Mutating a minibinder against a bacterial DUF3788 family protein

The starting design was a helical minibinder of 70 residues, modelled against a DUF3788 family protein from bacteria. All structures and binding effects described here were computed, and none was measured.

Target sequence: MAITSKRSIAIDVKPISPEEIVTLAEQTWSPSPDLNFNYLLNWMARGFSQVTKVGWLTRYGPAYGGPAILFLLRNAEGKELAILVAPGEKVAEFIRQNLEEWKRNGVPFERWEVLTQTER

Starting binder: QRPFTPEERRNMLIFLRSNLRVVERQGDSPSVRAYAAFLREQIRRLENDPNATIDNNDLMDAMFRFLDAQ

Backbone model:
Amino acid sequence: MAITSKRSIAIDVKPISPEEIVTLAEQTWSPSPDLNFNYLLNWMARGFSQVTKVGWLTRYGPAYGGPAILFLLRNAEGKELAILVAPGEKVAEFIRQNLEEWKRNGVPFERWEVLTQTER
Amino acid sequence: QRPFTPEERRNMLIFLRSNLRVVERQGDSPSVRAYAAFLREQIRRLENDPNATIDNNDLMDAMFRFLDAQ
């Protein structure tokens, strides 16, 4: 009998409040705070300026596998790309500055829980 | 293990493509090529097989081999 079962990784997605994402971005320790924030801004300046989803990814982010904020972006042609940004003061303030606009536009805010699943 | 629902698969693809983008920014090195190749293979599997899943140990091993090489 095999002692270990096969375990797949999955991403469980649930709604989360925008204010909670700001708190998480601001208060969660990261070994590389704000990693990729300037990369996000560069892509937005290149025409991917519409944020269509904001997520809190609980692990496997760009800063040594830690948590990250996921931004799903769209350009004028409807093409999408996603950017992962490590938590930090800069990305938290960026989210805060845009929060009311994103709420008005119906942007979903999500918790992306990364799970290992044996079976349900 | 059950297969991903279509939404779960879509979200996993978003996750993998985002990670691939991050890795490719780090230059052209053997460790970057190895981890990028792993990520591309998982993306390919999910795109071509509705029953494909991602083994957690495989992803963990691949990511930490990459991180250890940095």

The binder laid its first and third helices across a surface made mostly of strands and loops. From helix 1, F15 rested against target I11, L57 and Y60, while S18 sat on target A82 and L84. From helix 3, L59 and M63 also met target Y60. In the loop just before that helix, binder I54 paired backbone to backbone with target I9.

The first mutant combined F4Y, I54V and N56P. F4 had rested on target A10, I54 had both paired with and leaned on target I9, and N56 had hydrogen-bonded to target Y60 and the R7 backbone while touching T116. Predicted affinity increased, and all three mutations were carried forward. Y4 gained a hydrogen bond to the target's I9 backbone, and V54 kept the backbone pairing. P56 gave up the asparagine's hydrogen bonds to lie against target R7, S8, I9 and T116. Proline often suits the start of a helix, but the credit could not be divided among the three.

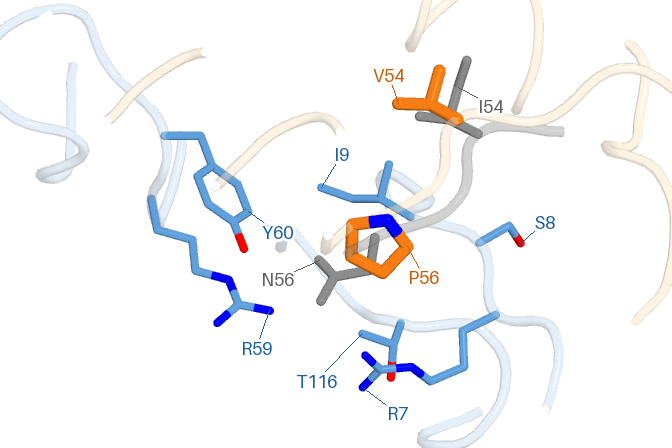
N56P and I54V near target R7, S8, I9, Y60 and T116, with old side chains in gray, new ones in orange and target residues in blue. In every panel, a dashed line is a polar contact in that particular model; the text follows the consensus of the predictions, so the two can differ.

S18L put a leucine where the small serine met target A82 and L84. The modelled interface deteriorated sharply, and the mutation was dropped. The binder could no longer be placed reliably, perhaps because helix 1 lay too close to the target strand to admit a larger side chain.

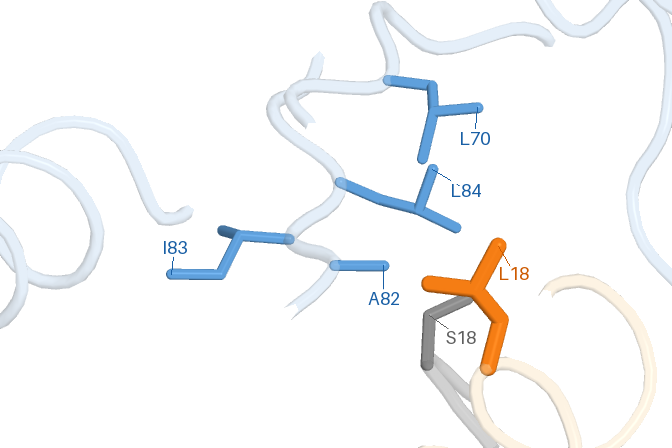
S18L beside target L70, A82, I83 and L84.

Y4F, N19E and R25M came together. Y4 had bonded to the target's I9 backbone, N19 had grazed target Y60 and L84, and R25 had lain on target Y39. The set was predicted to diminish binding and was not kept. No dependable placement emerged. Loss of the tyrosine hydroxyl was a plausible cause, though the altered charges on helix 1 could have mattered as much.

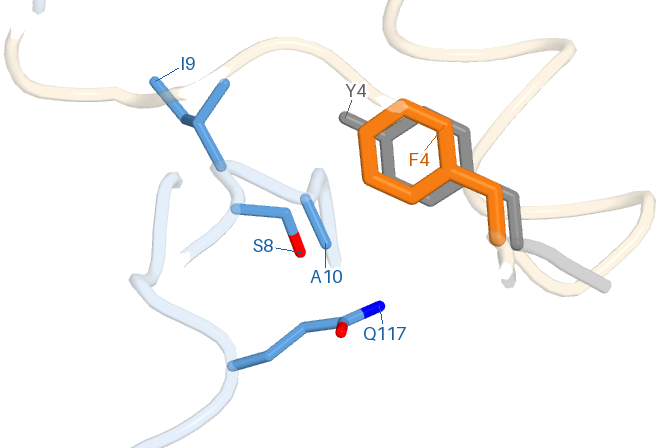
Y4F overlaid on the earlier pose, with target S8, I9, A10 and Q117.

P56D replaced the proline lying against target R7, S8, I9 and T116. Predicted affinity decreased steeply, so proline stayed. The binding mode became uncertain. Aspartate probably could not reproduce the ring's close fit, and its charge would be costly to shield from water.

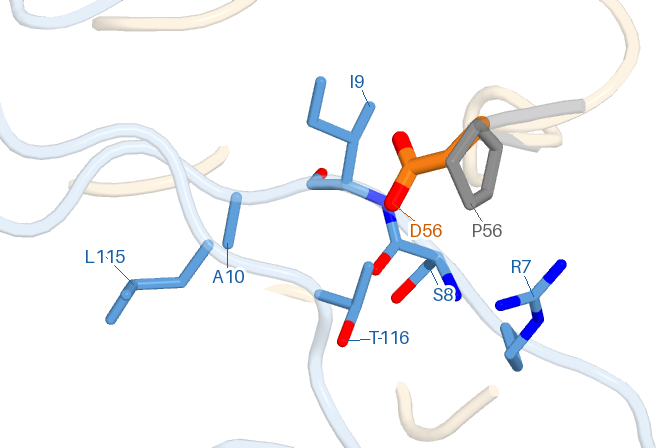
P56D overlaid on the earlier pose, with target R7, S8, I9 and T116.

The next mutant paired S18E, at the contact with target A82 and L84, with N57Q, at a position lacking any consistent contact. It was predicted to be strongly deleterious and was set aside. The complex was too poorly defined to read. Suspicion fell on the long, charged glutamate, given the result with leucine, although N57Q was not tested separately.

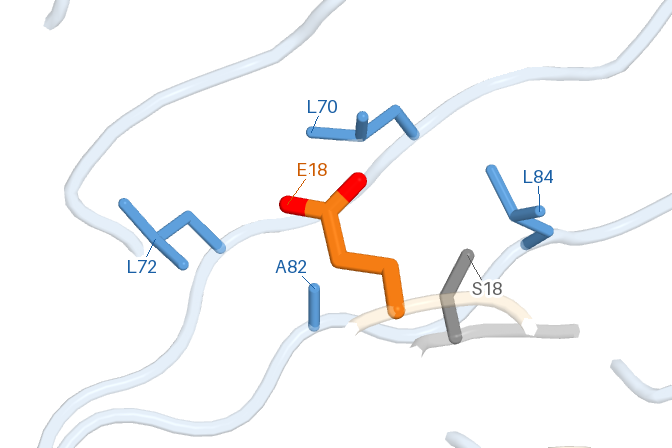
S18E among target L70, L72, A82 and L84.

I14M changed the helix 1 residue that leaned on target W112. The modelled interface deteriorated badly, and isoleucine was retained. There were no trustworthy new contacts to inspect. Since both side chains are hydrophobic, the difference may have been shape, with branched isoleucine giving the tryptophan a firmer surface than flexible methionine.

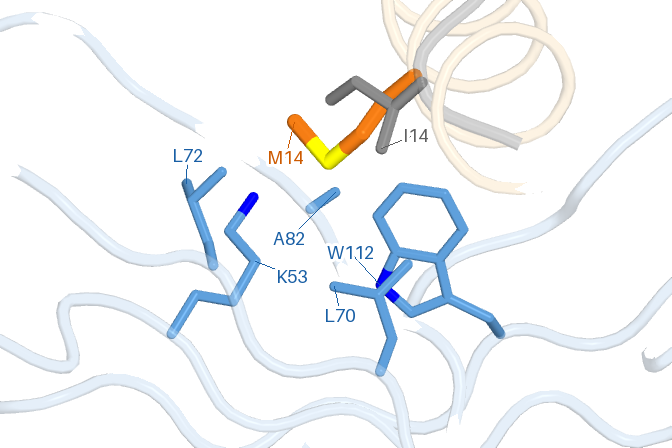
I14M with target K53, L70, L72, A82 and W112.

V54W placed a tryptophan on the loop residue whose backbone paired with target I9. This was predicted to diminish binding greatly, and valine remained. The binder found no convincing position. Isoleucine and valine had both supported the pairing, which suggested a need for a compact, beta-branched residue that favors an extended backbone.

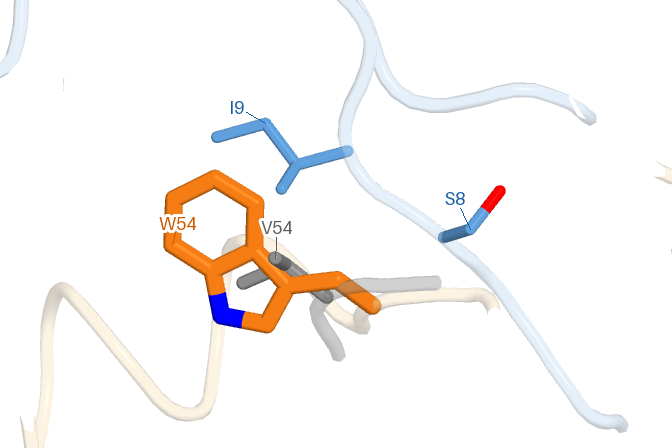
V54W overlaid on the earlier pose, next to target S8 and I9.

Y4L and N57S altered the tyrosine on target I9 and A10 and an asparagine with no regular partner. Predicted affinity decreased, and neither mutation was kept. The resulting arrangement was unreliable. Leucine, like phenylalanine, lacks a hydroxyl to offer the target backbone, but neither replacement was tried alone.

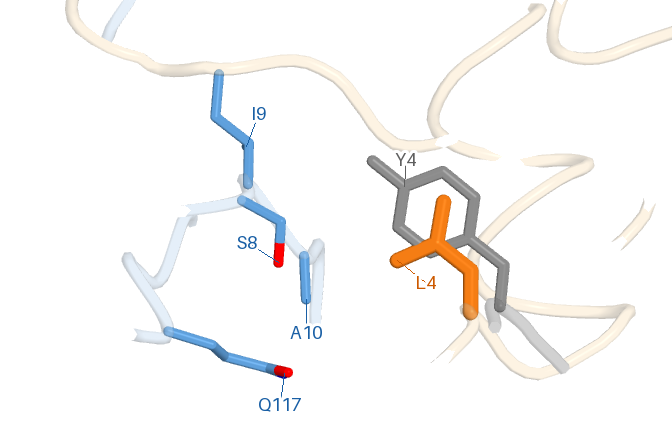
Y4L near target S8, I9, A10 and Q117.

L59F and L67M both lay in helix 3, where L59 had touched target I9 and Y60, and L67 target Y64. The pair was predicted to boost binding substantially, and this mutant became the best design so far. Both new residues kept the same partners. Elsewhere, binder E8 gained a hydrogen bond to target Q117, and binder M63 reached target G65. The broader phenyl ring may have filled the space by target I9 and Y60 more completely, though this mutant alone could not separate the two mutations.

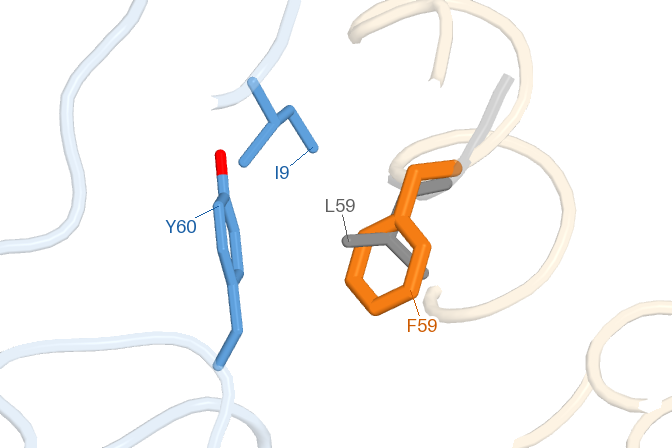
L59F with target I9 and Y60.

On that background, M12L exchanged the methionine resting on target I9 and I11. The modelled interface improved, and leucine was carried forward. L12 touched only target I11, but binder N11 now met that residue too, and binder R10 formed a salt bridge with target E80, albeit near the like charge of target K53. The recently gained contacts with target Q117 and G65 disappeared, as did that between binder Y4 and target A10. This mixed exchange did not clearly explain the gain, though leucine may have let helix 1 settle more favorably.

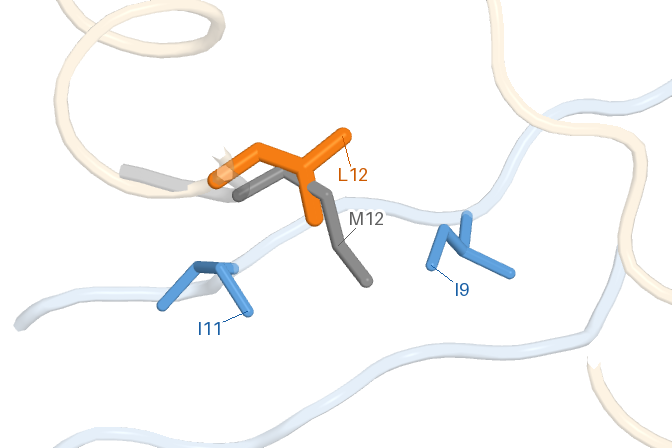
M12L beside target I9 and I11.

F59N substituted a small amide for the ring, which at this stage lay against target I9. Predicted affinity decreased sharply, and the mutant was discarded. Its placement was unresolved, presumably because a short polar side chain could not cover that hydrophobic surface.

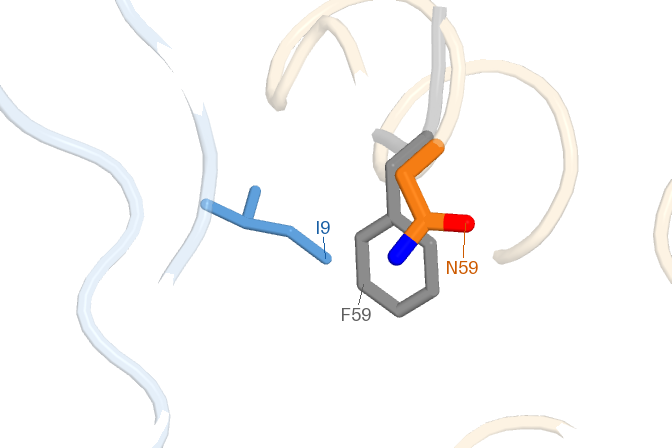
F59N overlaid on the earlier pose, next to target I9.

F59L restored the original leucine at the same contact with target I9. The reversion was predicted to be strongly deleterious, so F59 stayed. Leucine still reached target I9, but the binder moved on the target. This isolated the phenylalanine's value in the current background and suggested that hydrophobicity was insufficient without the ring's size or shape.

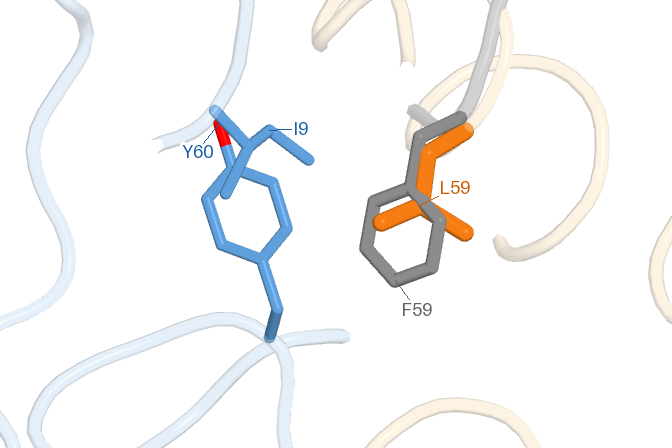
F59L with target I9 and Y60, the old binder superimposed on the new pose.

E8D, L12K and S18T all fell in helix 1. E8 had formed a salt bridge with target R120, L12 had covered target I11, and S18 had sat on target A82 and L84. The modelled interface deteriorated severely, and the set was rejected. No clear binding mode remained. Lysine on a hydrophobic contact was an obvious suspect, but the shorter acid or threonine's extra methyl group could also have contributed.

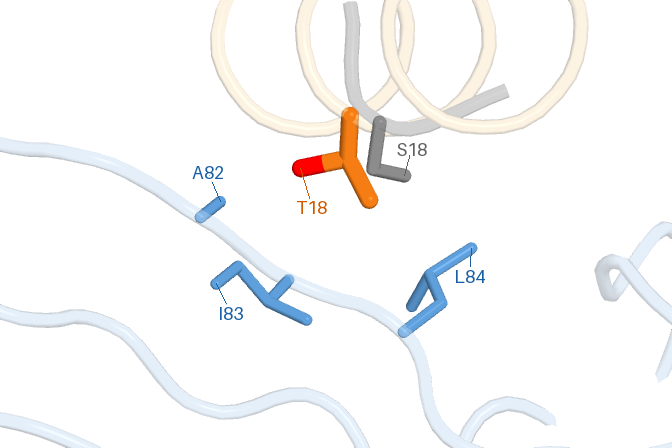
S18T beside target A82, I83 and L84.

R2A was combined with F15D. R2 had made a backbone hydrogen bond to target R120 while sitting near its positive charge, and F15 had nestled among target I11, L57, Y60 and V114. The pair was predicted to diminish binding greatly and was dropped. The binder could not be positioned with any certainty. Placing a carboxylate in that hydrophobic patch seemed the likelier cause, although R2A was not isolated.

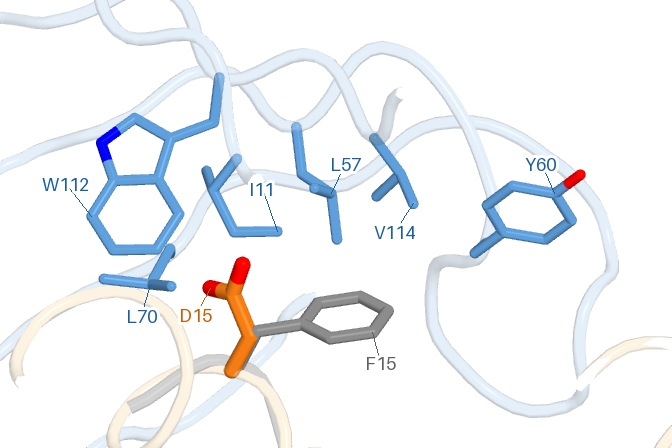
F15D overlaid on the earlier pose, among target I11, L57, Y60, W112 and V114.

F59V put a small, branched side chain in place of the ring on target I9. Predicted affinity decreased markedly, leaving the best design so far unchanged. The model offered no reliable contacts. Valine is a poor helix former, and like leucine and asparagine it probably left space unfilled.

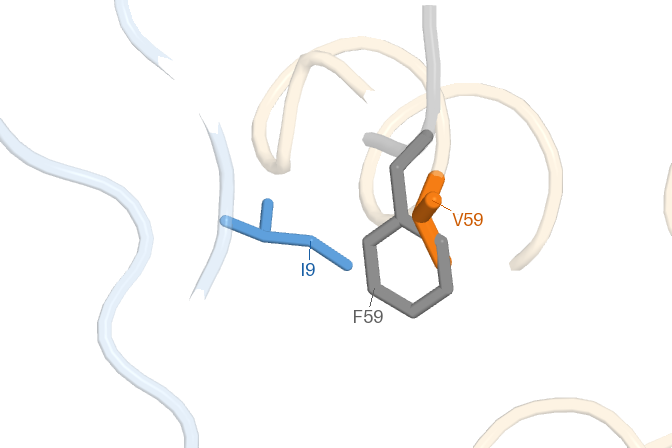
F59V overlaid on the earlier pose, with target I9.

F15P replaced the ring held by target I11, L57, Y60 and V114. It was predicted to be highly deleterious and was not kept. The binder shifted, and P15 only brushed target I11, L57, L84 and W112. Binder R10, I14 and R21 lost their contacts with target E80, L70 and Y39, respectively. Proline likely both vacated the hydrophobic patch and distorted helix 1, since it cannot donate the backbone hydrogen bond needed in mid-helix.

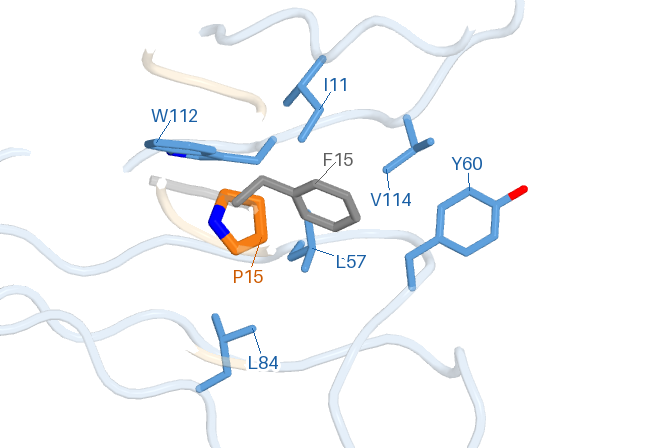
F15P among target I11, L57, Y60, L84, W112 and V114.

Another mutant carried R10Q, F15N and D55E. R10 had bridged to target E80 near K53, F15 had occupied its hydrophobic patch, and D55 had skimmed target K6 and R7. The modelled interface deteriorated greatly, and none was retained. The complex was ill defined. That fitted the other losses of F15, though removing the salt bridge may have added to the damage.

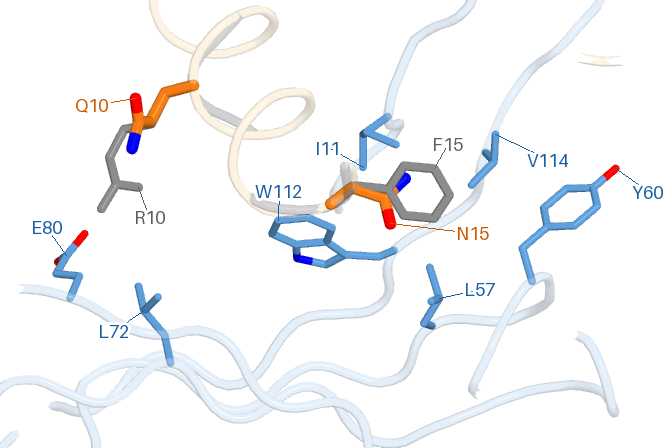
F15N and R10Q overlaid on the earlier pose, with target I11, L57, Y60, E80 and V114.

R2L changed the arginine that bonded through its backbone to target R120 while bringing a like charge close to it. The mutation was predicted to boost binding and was kept. L2 made only glancing contact with target R120. Binder T53 now lay against target E119 and hydrogen-bonded to it, while binder I14 lost touch with target L70. Relief of charge repulsion seemed a better explanation than any packing by the leucine itself.

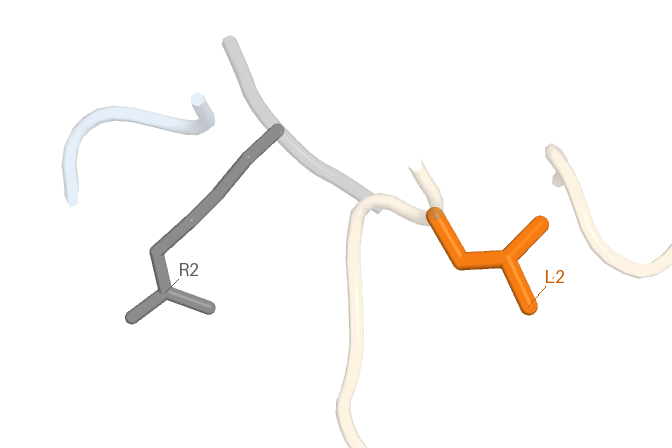
R2L with the old binder superimposed on the new pose and no target residue near enough to be drawn.

That mutant was the best design overall. It carried R2L, F4Y, M12L, I54V, N56P, L59F and L67M, and its predicted affinity was far above that of the start, with a confidently modelled interface.

Final binder: QLPYTPEERRNLLIFLRSNLRVVERQGDSPSVRAYAAFLREQIRRLENDPNATVDPNDFMDAMFRFMDAQ

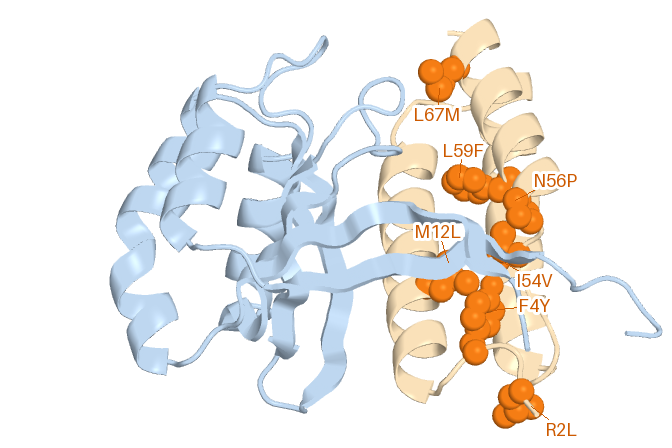
The whole final complex, with the target in pale blue, the binder in pale orange and side chains that differ from the start as orange spheres.

Against this target, the predictions favored a closely fitted hydrophobic center, with binder F15 on target I11, L57, Y60 and V114, and binder F59 on target I9 and Y60. Beside these rings they preferred branched aliphatic residues to methionine, with L12 on target I11 and I14 on target W112. Binder position 18 appeared to need a residue as small as serine against target A82 and L84. Along the target strand from R7 to I9, the favored arrangement used binder Y4 for a hydrogen bond, compact V54 for backbone pairing and P56 for packing, although these arrived together. At the edges, binder R10 paired with target E80, R21 and R25 lay on target Y39, and M67, never tested alone, touched target Y64.

The predictions argued against smaller or polar residues at binder positions 15 and 59, proline within helix 1, added bulk at 18 or 54, and aspartate at 56. More tentatively, they also disfavored a charge at binder position 12 and a positive side chain beside target R120.